Client: The target is a DUF4252 domain-containing protein from Flavobacteriaceae.

Target sequence: MKYLFTIILLGISTISFSQLNWTYEKVQKKYGIENITQNKAEEKLFQVKALNETESIKFTYNLENIVDIIEIESSKPISNDRFHKLARELNPKFKLTSTAEAKTSNFYYDSKNQLLNVKVYKTIKKSELHKIFFIADPGVIAALIPDIANWK

Starting minibinder: MSEKEKELIEFLEKLMKRYPSIFKSLFDEESFEEFIEKNLKYYKLDSDEVVKKLMKIFREIFYKK

Here is the predicted structure of the unmutated complex.
């Protein structure tokens, strides 16, 4: 743990910013998710809200009660226009900057804000976007993209 | 098994348990094995034992029960 943890800190600490401006209170104010509690006194605090008949949003909190992962899931394909609207509502300065690809997903890393966006498609044809992640947890980012320091 | 190998296993197991939706959404067995191999290469490790242990953990978390 110590050696691997040190490597992660060195790769991240040179660009260490508070990656989340989204406190529990900000989420409540913006989305009206008052009194939706799942294990709030426990270690796995998250909140889920339906955005409409097909889309839901889930906020996961770190140990400091700051949002570290946002997951949007849809039963119908998310259009490109809808994706950009959602992304800009969550991050007004959202840009697709660095990219990588996996079998059914595309990764976009914003090194300035240390945010990883992941588009998850239903199939390898990448025609039906059904899930989106916005990831600010540095451990998850480092695990998913071990060579992240080499990204532009 | 080396200390670096133990640390990698513990790190990935902890993340899979804490953020299961991410790992479930991004990986099947084939792509998770490729993902482990990428992590091993980055950390300059070459260990069939680490791959086997992490694949077992992945299956237990996401495919068994």

Consultant: All structures and outcomes here are computed predictions, with no experimental check.

Client: What do F11W and Y19H do to the starting binder?

Consultant: Together they are expected to enhance affinity. In the first helix, W11 keeps phenylalanine's contacts with target G139 and A143 and adds A142, small residues that leave room for a broad ring. In the following loop, H19 retains target I69 and V140 but loses T60 and tyrosine's hydrogen bonds to D68 and D137. Neither mutation can take sole credit. This mutant becomes the template, the basis for further mutations.

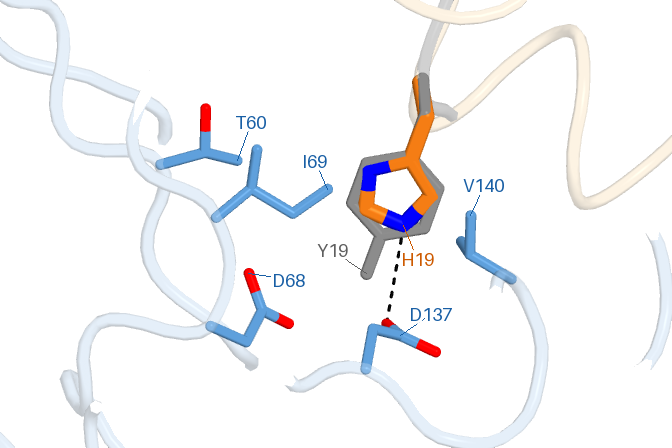
Y19H beside target T60, D68, I69, D137 and V140, with the old side chain gray, the new one orange and the target's residues blue. The close-ups each come from a single predicted structure, whose polar contacts are dashed; the text follows the consensus of the predictions, so the two can differ.

Client: What about L15Q with I22L?

Consultant: The mutant ranks far worse. L15 lies against target G139 and V140, whereas polar glutamine only grazes V140. In the second helix, L22 keeps target F133 and I135 but loses I69 and V140. Either change could loosen the nonpolar fit.

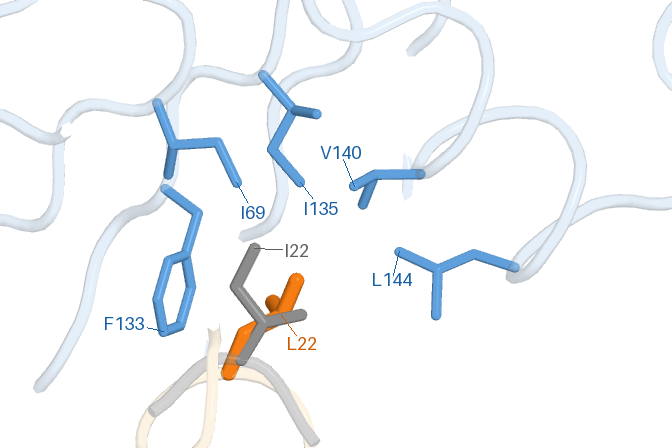
I22L with target I69, F133, I135, V140 and L144.

Client: And E7P with F35E?

Consultant: The modelled interaction gets much weaker. Position 7 loses only a glancing contact with target L4, but proline may disturb the first helix. In the third helix, F35 rests on target A143 and L144, while E35 hardly reaches L144. A charge probably suits that greasy surface poorly, though the two effects cannot be separated.

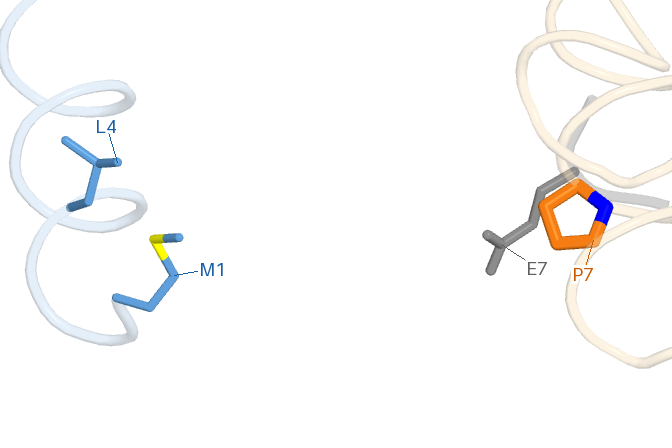
E7P near target M1 and L4.

Client: Does S25T change anything?

Consultant: Predicted affinity is essentially unchanged. Threonine preserves serine's hydrogen bond to target K131 and its contact with F133, and now also nestles against V120 and K131. The extra methyl group fits without evident benefit, so the template keeps serine.

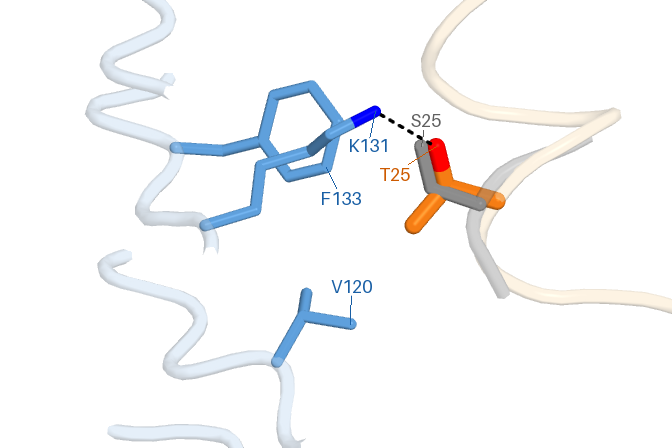
S25T with target V120, K131 and F133.

Client: How does R18F fare?

Consultant: It is predicted to diminish binding. At the end of the first helix, R18 only brushes target L63. Phenylalanine instead leans on target E42, in a charged loop that is probably a poor partner for an oily ring.

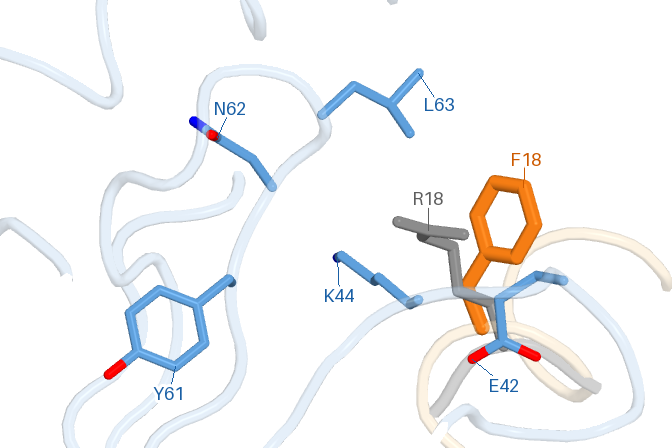
R18F among target E42, K44, Y61, N62 and L63.

Client: What happens with K4V?

Consultant: This one ranks worse. Neither side chain holds a lasting contact with the target, so the contacts offer no explanation. Valine's lower preference for helices is one possibility.

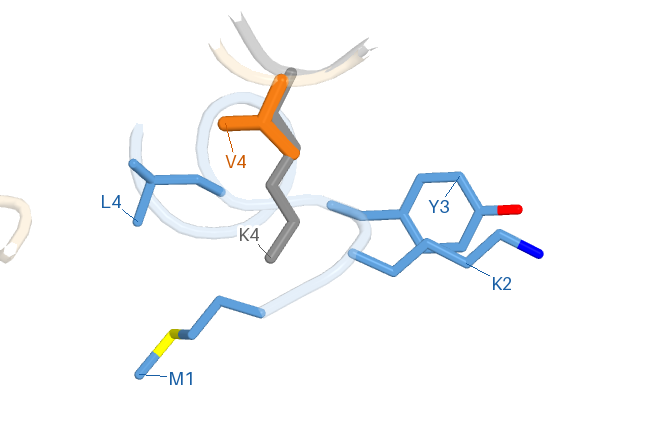
K4V near target M1, K2, Y3 and L4.

Client: And L15F?

Consultant: It is expected to reduce affinity sharply. Phenylalanine meets the same target residues as leucine, G139 and V140, so no partner is lost there. The rigid ring may be too bulky to sit so close to the target's helix.

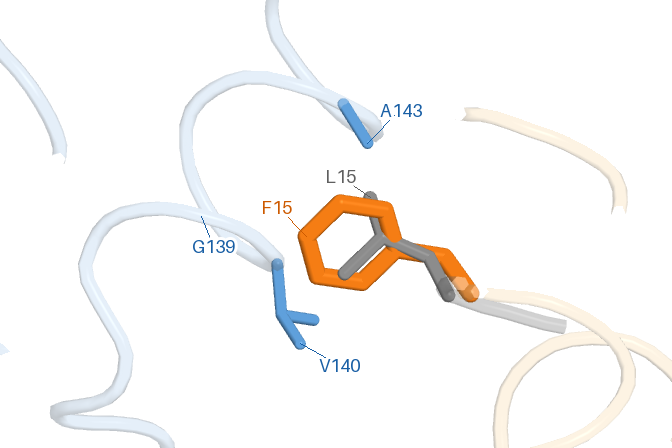
L15F facing target G139, V140 and A143.

Client: What does L26M do?

Consultant: The modelled interaction gets weaker. In the second helix, L26 sits against target F107 and L144. Methionine keeps both and extends to V118 and F133. Despite that reach, its flexible chain may match this hydrophobic patch less well than branched leucine.

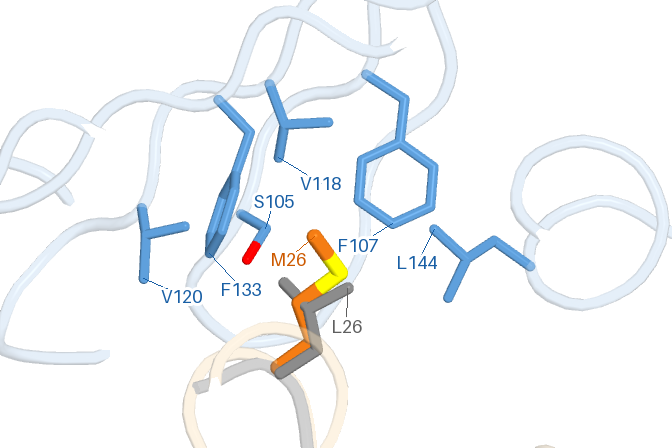
L26M with target S105, F107, V118, V120, F133 and L144.

Client: How about R18D with N39M?

Consultant: The pair ranks worse. Aspartate trades arginine's faint contact with target L63 for a place near E43, where like charges may repel. In the third helix, M39 touches target A143 and P146 but loses asparagine's hydrogen bond to the A143 backbone. Either could be responsible.

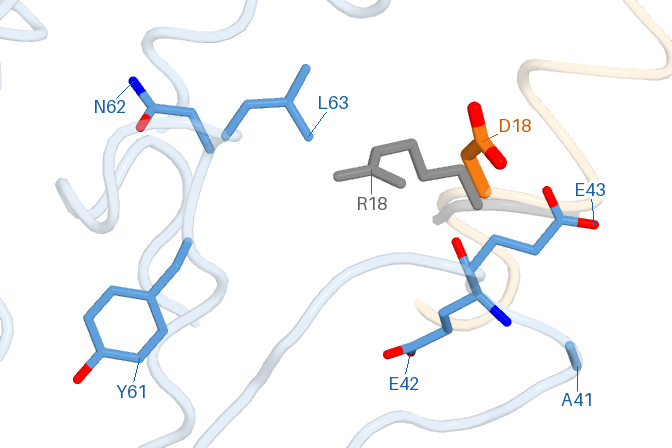
R18D near target A41, E42, E43, Y61, N62 and L63.

Client: And R18E?

Consultant: It is predicted to boost binding. Where arginine only skims target L63, E18 settles against K44, and their backbones form a hydrogen bond. Binder K17 and P20 also gain contacts with target E42 and E43, respectively. Glutamate's charge and its extra length over aspartate may help it lie alongside the lysine. R18E joins the template.

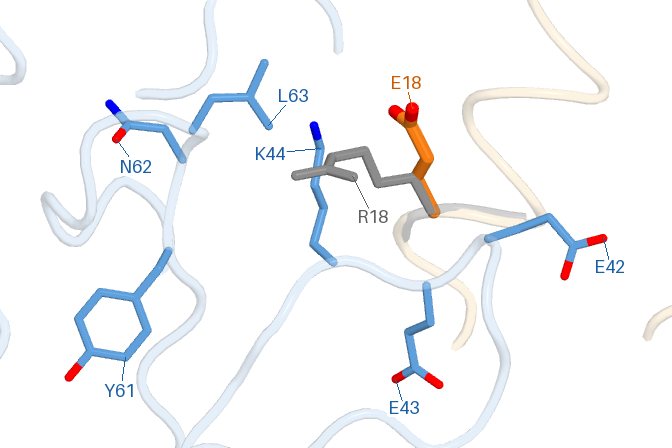
R18E among target E42, E43, K44, Y61, N62 and L63.

Client: How does L15F behave on this template?

Consultant: It again ranks far worse. Leucine here touches target G139, and phenylalanine adds V140 and A143. However, binder F27 loses target L144, F35 loses A143, and N39 loses its hydrogen bond to the A143 backbone. Although other contacts appear, the ring seems to shift how the binder sits.

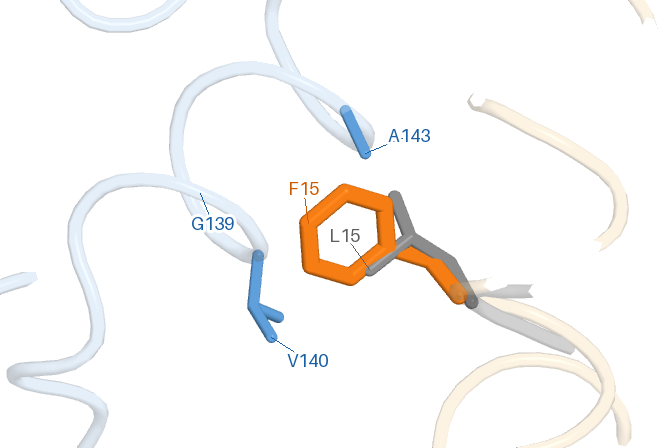
L15F beside target G139, V140 and A143.

Client: What about L26F with Y42V?

Consultant: Together they are expected to reduce affinity greatly. F26 adds target V118, V120 and F133 to leucine's F107 and L144. In the third helix, V42 still meets target P146 and D147, with a smaller side chain. Binder E18 loses its backbone hydrogen bond to target K44. Crowding at 26 is plausible, but this mutant does not isolate it.

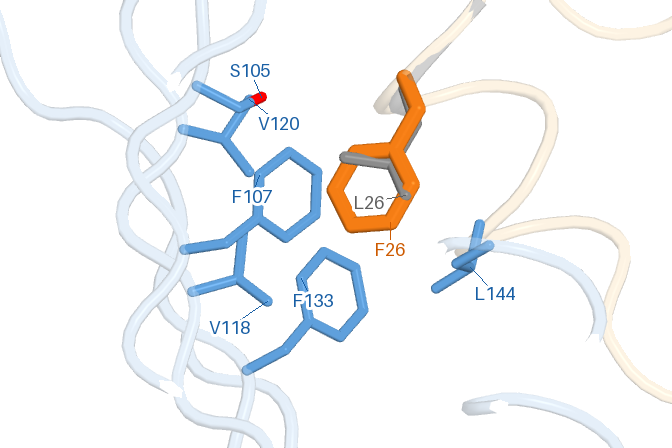
L26F among target S105, F107, V118, V120, F133 and L144.

Client: And W11F with N39V?

Consultant: The modelled interaction gets weaker. Phenylalanine keeps tryptophan's contacts with target F5 and A143 but exchanges A142 for G139. V39 only skirts target A143 and P146, and its side chain cannot hydrogen-bond to the A143 backbone as asparagine's does. The smaller ring, the missing bond or both may matter.

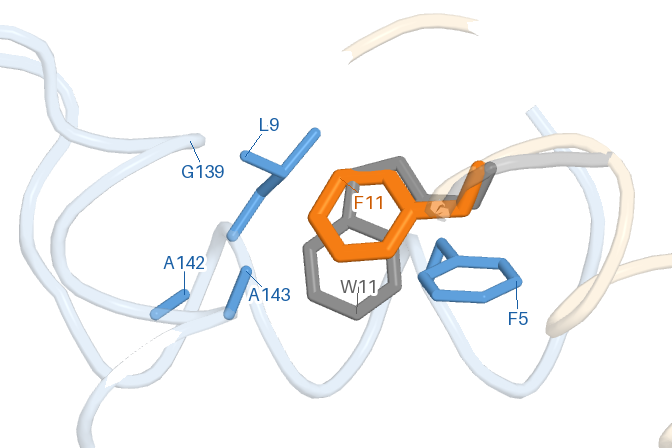
W11F with target F5, L9, G139, A142 and A143.

Client: What comes of S25T with F35L?

Consultant: The combination is expected to enhance affinity. T25 again keeps the hydrogen bond to target K131 and adds contact with V120. L35 gives up target A143 but stays on L144. Elsewhere, binder H19 gains a hydrogen bond to target D137, W11 reaches G139 and N39 reaches P146. S25T is neutral on the earlier template, which hints at a role for F35L, but leucine is not tested alone. Both enter the template.

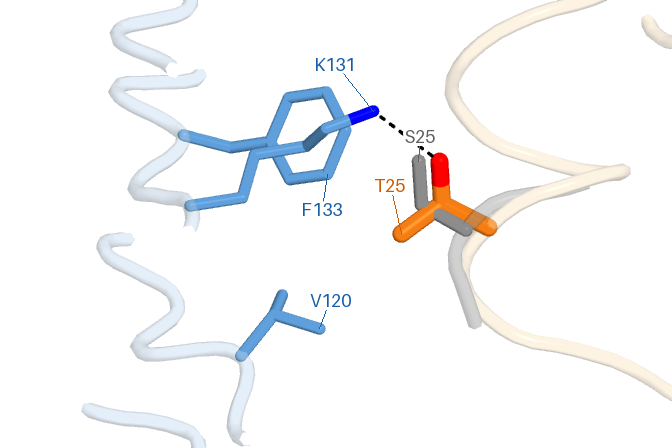
S25T beside target V120, K131 and F133.

Client: How do E3R and L26A fare?

Consultant: They are predicted to diminish binding markedly. E3 has no stable target partner, and arginine merely grazes target M1. A26 loses target F107 and L144, making a backbone hydrogen bond to S105 instead. Binder E18 also loses its backbone bond to target K44. Leaving the hydrophobic patch uncovered is the likelier cause, though E3R may contribute.

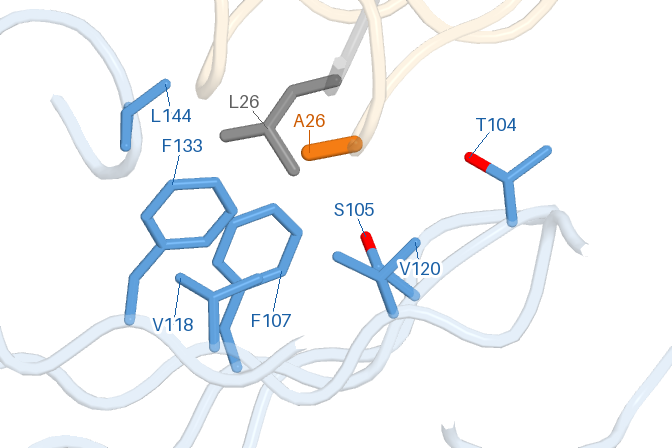
L26A with target T104, S105, F107, V118, V120, F133 and L144.

Client: And E30R with K38L, in the third helix?

Consultant: The mutant ranks about the same. R30 loses glutamate's salt bridge to target K103, while L38 keeps lysine's contact with target P146 and adds D147. The effects may both be small or may cancel. Neither mutation is kept.

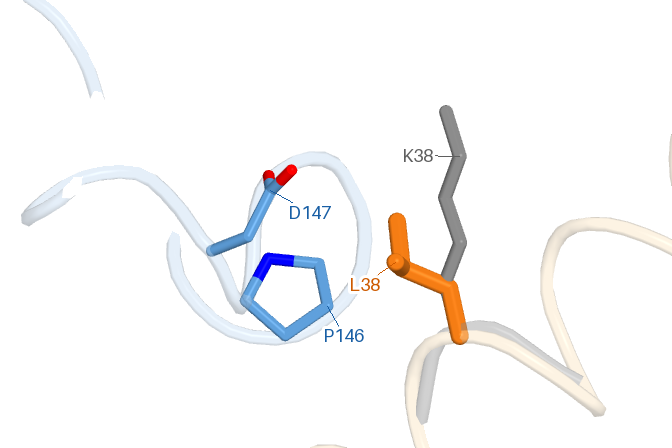
K38L next to target P146 and D147.

Client: What does L26F do by itself?

Consultant: The modelled interaction gets far weaker. Beyond leucine's partners, target F107 and L144, the ring reaches S105, V118, V120 and F133. Meanwhile binder T25 no longer nestles against target K131, and binder E7 and Y43 both lose target F5. The ring appears too large, costing contacts elsewhere.

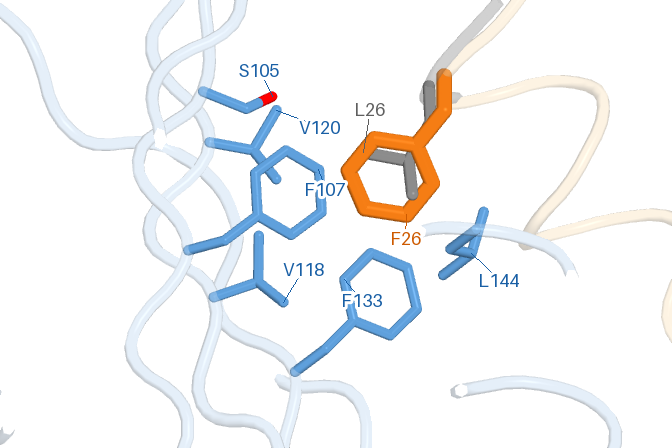
L26F surrounded by target S105, F107, V118, V120, F133 and L144.

Client: Which design comes out best overall?

Consultant: The template carrying F11W, R18E, Y19H, S25T and F35L. It ranks far better than the starting binder, and its interface is predicted with confidence.

Its sequence is: MSEKEKELIEWLEKLMKEHPSIFKTLFDEESFEELIEKNLKYYKLDSDEVVKKLMKIFREIFYKK

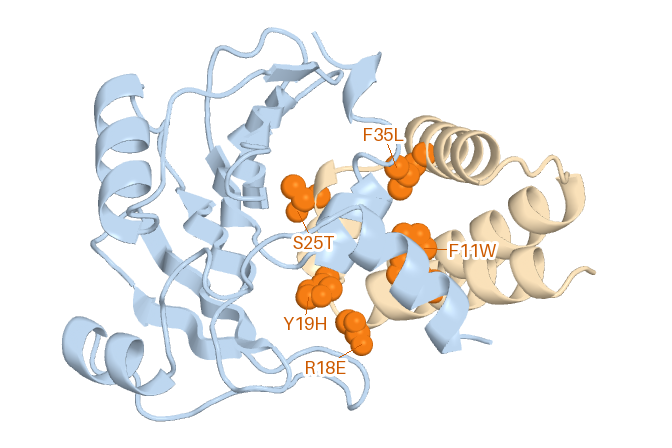
The whole final complex, with the target pale blue, the binder pale orange and side chains that differ from the start as orange spheres.

Client: So what does this target want from a binder?

Consultant: The predictions favor a hydrophobic center with closely fitted side chains. Binder W11 and L15 cover the target's helix around G139, A142 and A143. I22 meets target I69, F133 and V140, L26 lies against F107 and L144, and F27 and L35 also rest on L144.

Around that center, they favor well-placed polar groups. Binder E18 pairs with target K44 through a backbone hydrogen bond and, in the final model, a salt bridge. H19 bonds to target D137, serine or threonine at 25 to K131, and N39 to the A143 backbone. The support for W11, H19, I22, L35 and N39 comes from paired mutations, so their individual importance is less certain.

The clearest things to avoid are phenylalanine at 15 or 26, followed by methionine at 26, phenylalanine at 18 and valine at 4. Paired mutants also caution against proline at 7, glutamine at 15, aspartate at 18, alanine at 26, glutamate at 35 and nonpolar residues at 39. At 15 and 26, the predictions favor leucine even over side chains that touch more of the target.